# Designing a minibinder for a Paeniclostridium sordellii acetyltransferase

The target is ribosomal-protein-alanine acetyltransferase from Paeniclostridium sordellii.

Target sequence: MYWSINDKEYKNKLIQINLESLENSKIVIVKQGDKVIGRCDICIMLSLVNCEKVGYVDWIYTLKNFRGRGIGKILLEKSENYFKSRFVSYYFLMTASNEQAQEFYHRQDSLKFSKREVAEKDF

Starting binder sequence: MSEKFSIRVYNKKSGNTYEFDIERNSDGLLTFIFDVFSDNDDENKLMFKVFDKIEELVDKNASIEEIAEGLQKILDKRDFYFEIEEKED

Structure prediction before any mutation:
Amino acid sequence: MYWSINDKEYKNKLIQINLESLENSKIVIVKQGDKVIGRCDICIMLSLVNCEKVGYVDWIYTLKNFRGRGIGKILLEKSENYFKSRFVSYYFLMTASNEQAQEFYHRQDSLKFSKREVAEKDF
Amino acid sequence: MSEKFSIRVYNKKSGNTYEFDIERNSDGLLTFIFDVFSDNDDENKLMFKVFDKIEELVDKNASIEEIAEGLQKILDKRDFYFEIEEKED
């Protein structure tokens, strides 16, 4: 499981990635003591047609034993503050379909929900 | 109630900038926001060392001066500089 930034295998893989451009990609972590208990990966994209910055929350995860303590809310709030500080106009994420994730996202203030198809193509 | 600060590390040659945002919450939780990515493998390794030092010192409740001292030792005689900015909640 590559969720922890302190994981040696994860760090080795990250160092080996040929990153031509990874502008404005950030990792948000929440720690209790020296233990990482939650993580969120975010990035900022440019919308050239709208001349604005758009945030994207790629992944959000809380350790099973720490769920229900508001860690996910902390991760989103800190991510939102970061987006605001960089003059991002809005952000989006793709909600997981499971009931627990749906309950979490619908509990958040001021999120607007819409349904859209996601088209993917492997290479 | 919460201690909040940012550390920005600048590569003098490339202009690359790396930001580390840290916040102490009143309930004892720490939040870090950071990036360690670049297109330079050696630079990525250096930024991981920078992050590890920041994490170590923050976990020890080090002062801003102690954090700055630790970072200066890592970045000494390199083409990098850094700034630490304390922020209000």

All structures and outcomes here are model predictions, and none has been checked by experiment.

## L30M

What happens when L30, in the binder's third strand, becomes methionine? Predicted affinity is about the same, so the starting sequence remains the working design, the best so far. Either residue hydrogen bonds to the target's K31 through backbone atoms, which both share.

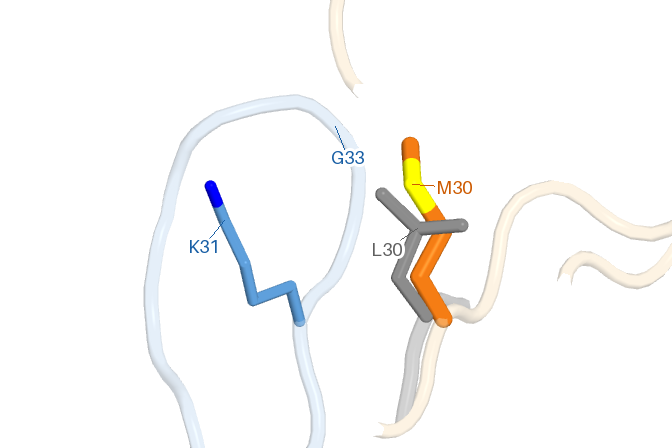
L30M near target K31 and G33, with the old side chain gray, the new one orange and target residues blue. These views use one predicted model apiece and draw its polar contacts as dashes; only those that persist from model to model count as bonds in the text.

## S38D

Does a negative charge in a binder loop, S38D, matter? The calculation shows no clear preference. Serine and aspartate both merely graze the target's L19, leaving the charge little to act on.

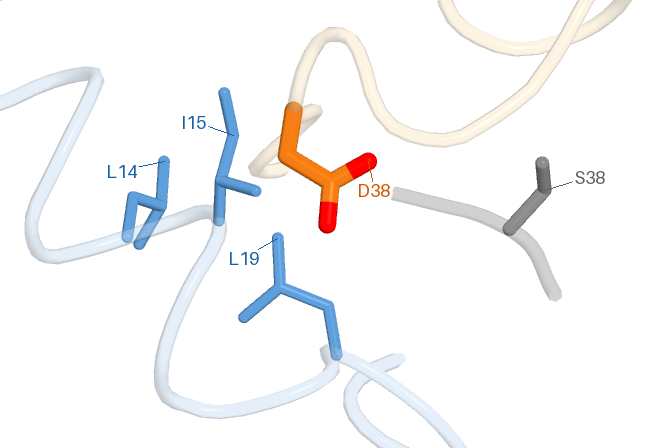
S38D near target L14, I15 and L19, with the old binder overlaid on the new pose.

## F48L

How does F48L fare in the binder's first helix? The modelled interface holds steady. Phenylalanine lies against the target's K11 and L14, while leucine meets I15, apparently trading one nonpolar contact for another.

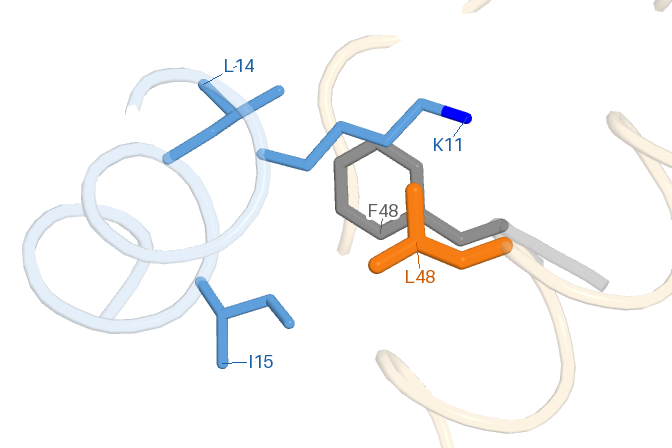
F48L beside target K11, L14 and I15.

## L30I

What about isoleucine in the third strand, L30I? It is expected to enhance affinity, and this variant becomes the working design. The backbone bond to target K31 persists, while binder D59 gains contact with target D34 and binder E23 loses packing against target K78. These shifts do not explain the gain, though β-branched residues such as isoleucine generally suit strands.

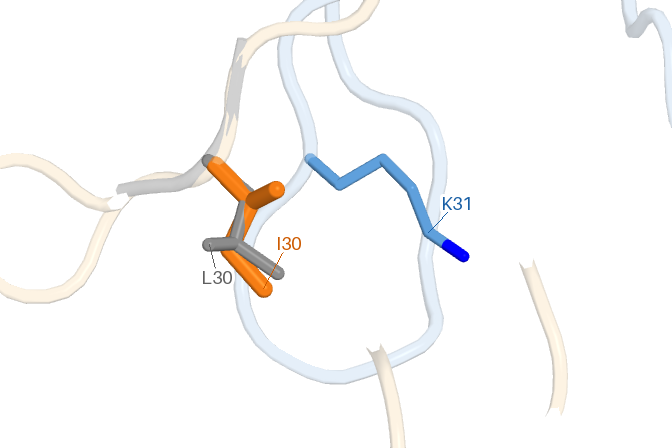
L30I beside target K31.

## E55L

What follows if the first helix swaps an acid for a hydrocarbon, E55L? The change is predicted to destabilize the complex. Glutamate forms a salt bridge with the target's K31 and a hydrogen bond with its N6. Leucine still touches K31 but can make neither bond, which probably accounts for the setback.

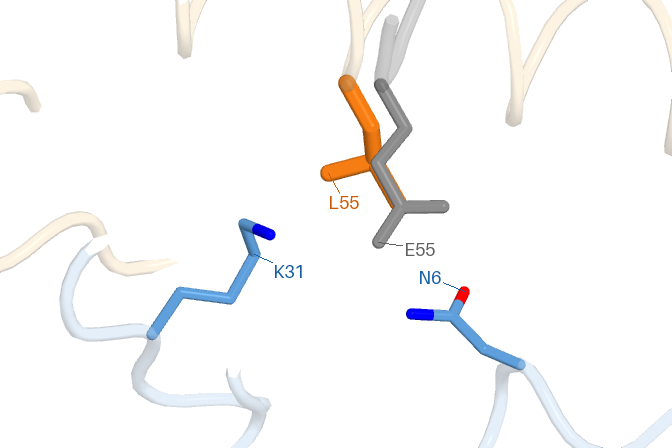
E55L with target N6 and K31.

## F34N

How does the third strand respond to F34N? The variant is less likely to bind, by the model, which cannot place it reliably. Phenylalanine rests against the target's I5, I27 and I29 and pairs with the backbone of I27. Small, polar asparagine is presumably a poor match for that hydrophobic patch.

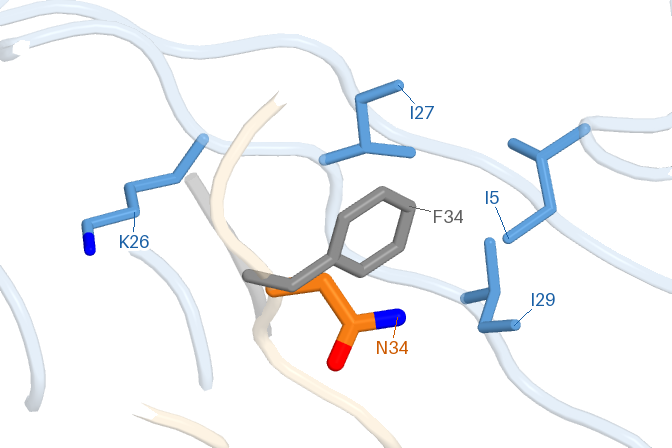
F34N among target I5, K26, I27 and I29.

## I30M and F37V

What if I30M is combined with the loop change F37V? The modelled interface deteriorates. Valine touches the target's L14 as well as L22, which phenylalanine already reached, and M30 keeps its backbone bond. However, binder D39 loses its backbone bond to target L19, and binder L29 leaves target V30. Giving up I30 may contribute, so valine cannot take the blame alone.

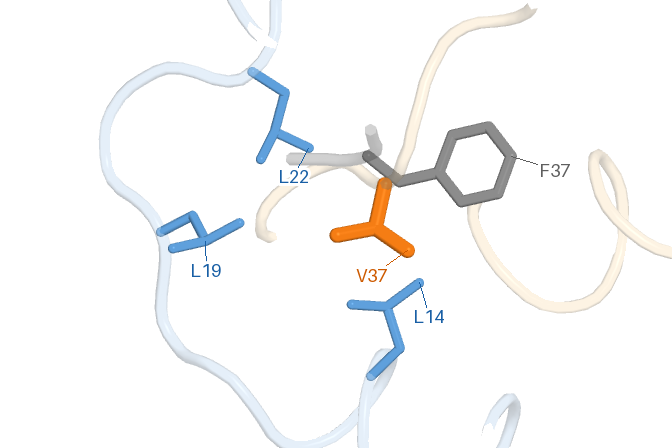
F37V near target L14, L19 and L22.

## I30L and V36Y

Where does pairing I30L with the loop change V36Y lead? The calculation strongly disfavors it and finds no trustworthy binding arrangement. Valine bonds to the backbone of the target's S25 and nestles against S25, K26 and I27. Since the starting design docks with L30, the likelier cause is a tyrosine too bulky for this spot.

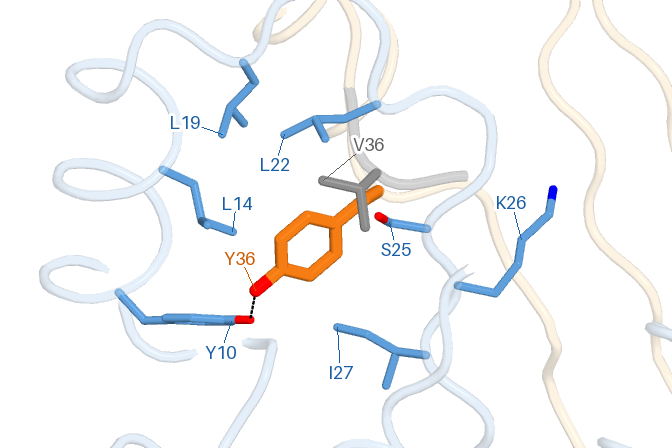
V36Y amid target Y10, L14, L19, L22, S25, K26 and I27.

## E55D

What does a shorter acid in the first helix, E55D, do? Affinity is expected to stay roughly level. Aspartate loses the hydrogen bond to the target's N6 but keeps the salt bridge to its K31. Taken with E55L, this suggests that the charge pairing matters more.

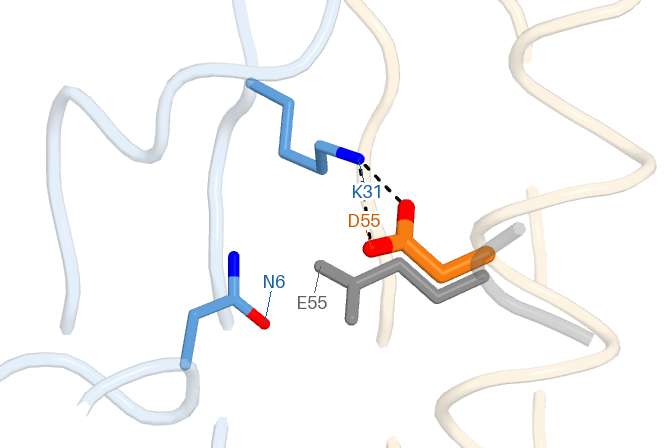
E55D with target N6 and K31.

## I33V

Does trimming a methyl group from the third strand, I33V, register? The predicted stability of the complex hardly moves. Valine holds the target's K26 and V28 but no longer reaches K78 or Y82. New contacts from binder F48 and F51 to target I5 and I29, respectively, may compensate.

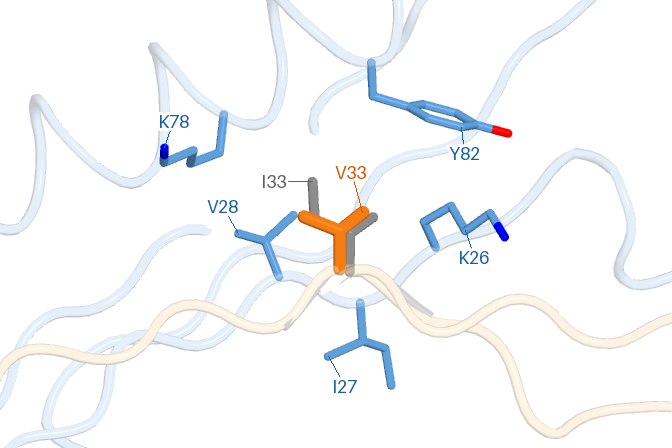
I33V among target K26, I27, V28, K78 and Y82.

## D39W and D59N

How do D39W in the loop and D59N in the first helix fare together? They are expected to reduce affinity. D39 bonds to the backbone of the target's L19 and touches E20, whereas tryptophan finds no lasting partner. N59 hydrogen bonds to target D34 but gives up aspartate's salt bridge with target K31. Either loss could be responsible.

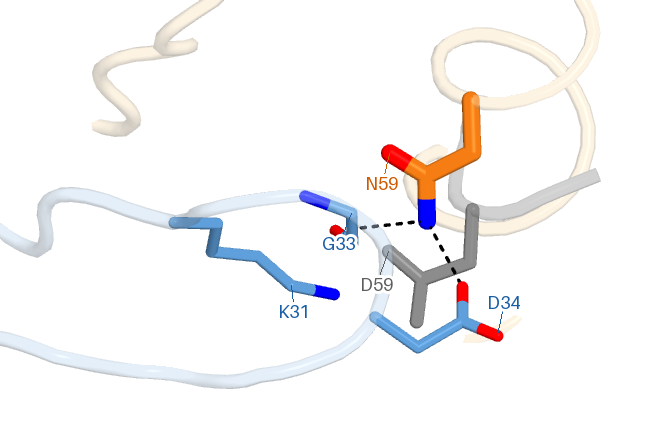
D59N near target K31, G33 and D34.

## V36P

What does proline do to the loop in V36P? By the model, binding is about as likely as before. Proline has no amide hydrogen, and the backbone bond to the target's S25 disappears. Its ring sits against target L22 and S25 instead, so that bond seems dispensable.

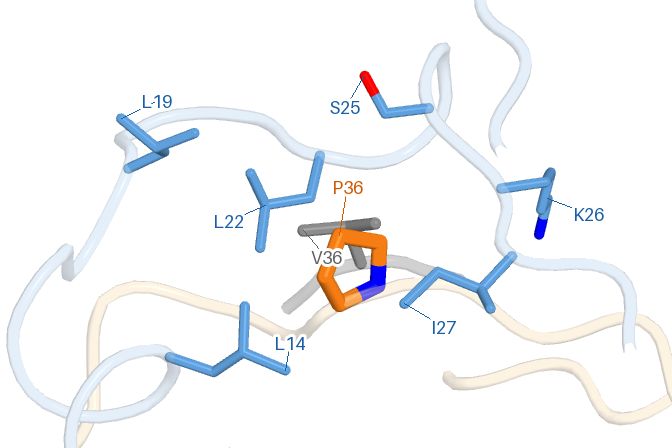
V36P amid target L14, L19, L22, S25, K26 and I27.

## D35W and S38L

What comes of two larger loop residues, D35W and S38L? The pair is disfavored by the calculation. Tryptophan touches and hydrogen bonds to the target's L22 and E23, and leucine meets its S21 and L22. Yet D35's salt bridge with target K26 is gone, and binder F34 loses target I29. The new contacts apparently cannot repay the losses, though the two changes cannot be judged separately.

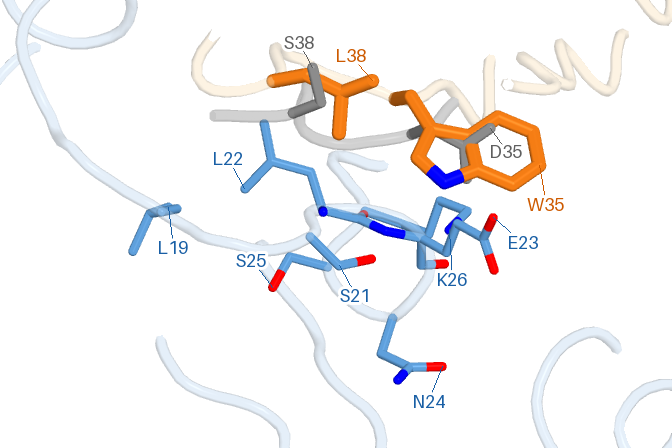
D35W and S38L along target L19 and S21 through K26.

## V36A

How does a smaller loop residue, V36A, compare? Modelled affinity is essentially unchanged. Alanine keeps the backbone bond to the target's S25 while shedding valine's packing against S25, K26 and I27. Valine, proline and alanine all serve, suggesting that compactness counts more here than any one contact.

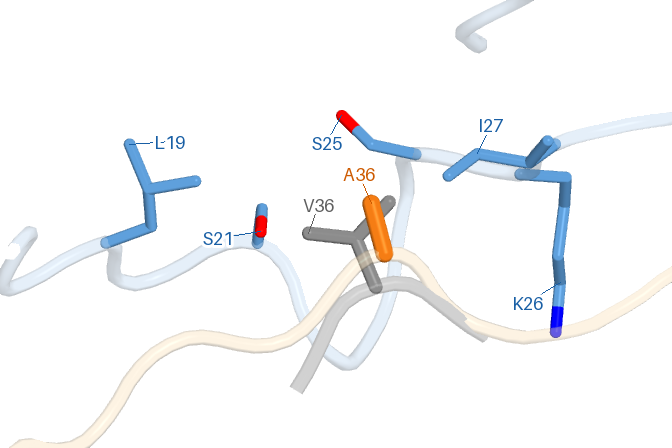
V36A near target L19, S21, S25, K26 and I27.

## F32I

What happens when the third strand exchanges a ring for a branched chain, F32I? This is predicted to stabilize the complex, and the working design now carries I30 and I32. Isoleucine retains both backbone bonding and packing with the target's I29 but leaves K31. Binder F51 also reaches I29, perhaps helped by the smaller side chain, although that contact appears with E55D and I33V without a gain.

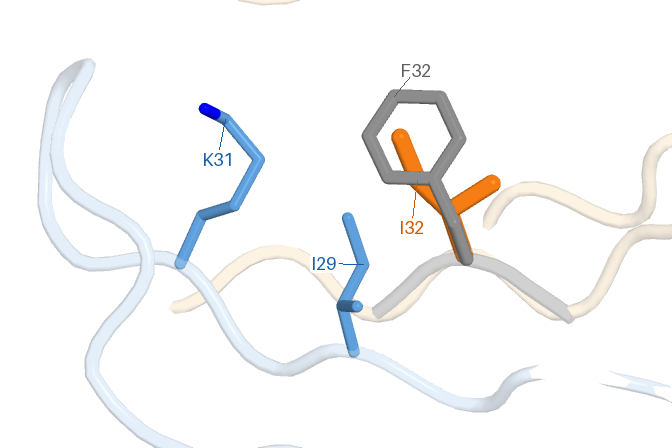
F32I beside target I29 and K31.

## D35R

What is the effect of reversing a loop charge, D35R? The variant is less likely to bind, by the model. Arginine touches the target's L22, E23 and K26, but replaces the salt bridge to K26 with two neighboring positive charges. That probably hurts, and binder F51 also loses target I29.

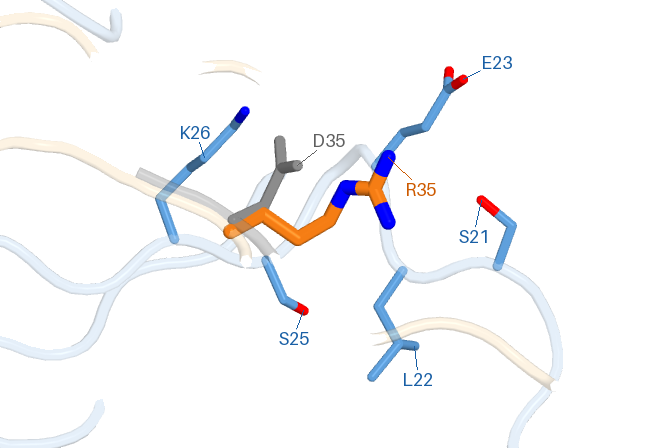
D35R near target S21, L22, E23, S25 and K26.

## T31I and I33L

How do T31I and I33L act together in the third strand? The modelled interface improves, and both join the working design. Threonine touches only the target's K78, while isoleucine adds V30 and I74. L33 keeps target K26, V28 and Y82 and also reaches K78. Broader hydrophobic packing, including against the lysines' hydrocarbon stems, is a plausible reason, but the credit belongs to the pair.

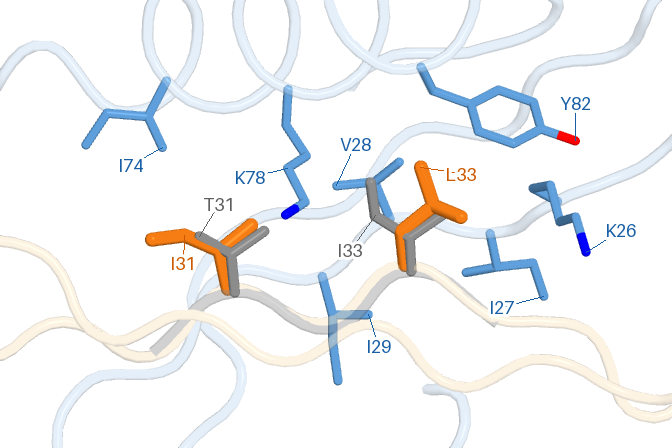
T31I and I33L with target K26, I27, V28, I29, I74, K78 and Y82.

## I30A

What happens with alanine in the third strand, I30A? It is expected to reduce affinity. The backbone bond to the target's K31 survives, but the packing that I30 now makes against it is lost. Binder E19 also loses its salt bridge with target K26, despite new hydrogen bonds from binder D27 and G28. Alanine may support the strand less well than isoleucine.

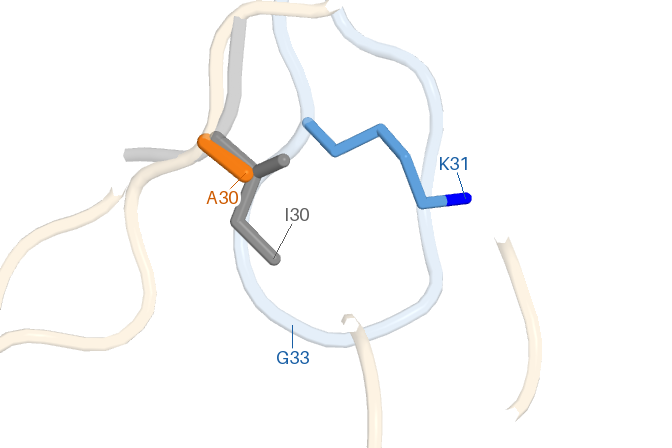
I30A near target K31 and G33.

## What the target wants from a binder

The best design overall carries L30I, T31I, F32I and I33L. The calculation favors it by a large margin over the start and models its interface confidently.

Final binder sequence: MSEKFSIRVYNKKSGNTYEFDIERNSDGLIIILFDVFSDNDDENKLMFKVFDKIEELVDKNASIEEIAEGLQKILDKRDFYFEIEEKED

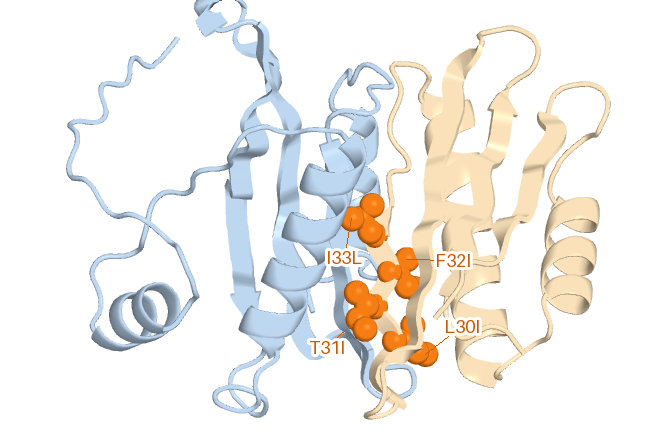
The final complex, with the target pale blue, the binder pale orange and side chains that differ from the start as orange spheres.

The predictions favor a hydrophobic binder strand whose positions 30, 32 and 34 pair with the backbone of target K31, I29 and I27. They prefer isoleucine at 30 and 32, the combination of I31 and L33 against the target's strand and helix, and phenylalanine at 34 on its isoleucine patch. Binder F48 and F51 extend this nonpolar surface, with leucine acceptable at 48.

Around that core, they favor acids facing lysines: binder D35 against target K26, and glutamate or aspartate at 55 against target K31. Binder D59 also pairs with K31, and D39 holds the backbone of target L19, although these two are only changed together. Position 36 appears to need a compact residue, while 38 accepts serine or aspartate.

The calculations argue against alanine at 30, a small polar residue at 34, a positive charge at 35, a bulky ring at 36 and loss of the acid at 55. Extra loop contacts bring no predicted gain in the variants that also give up a salt bridge.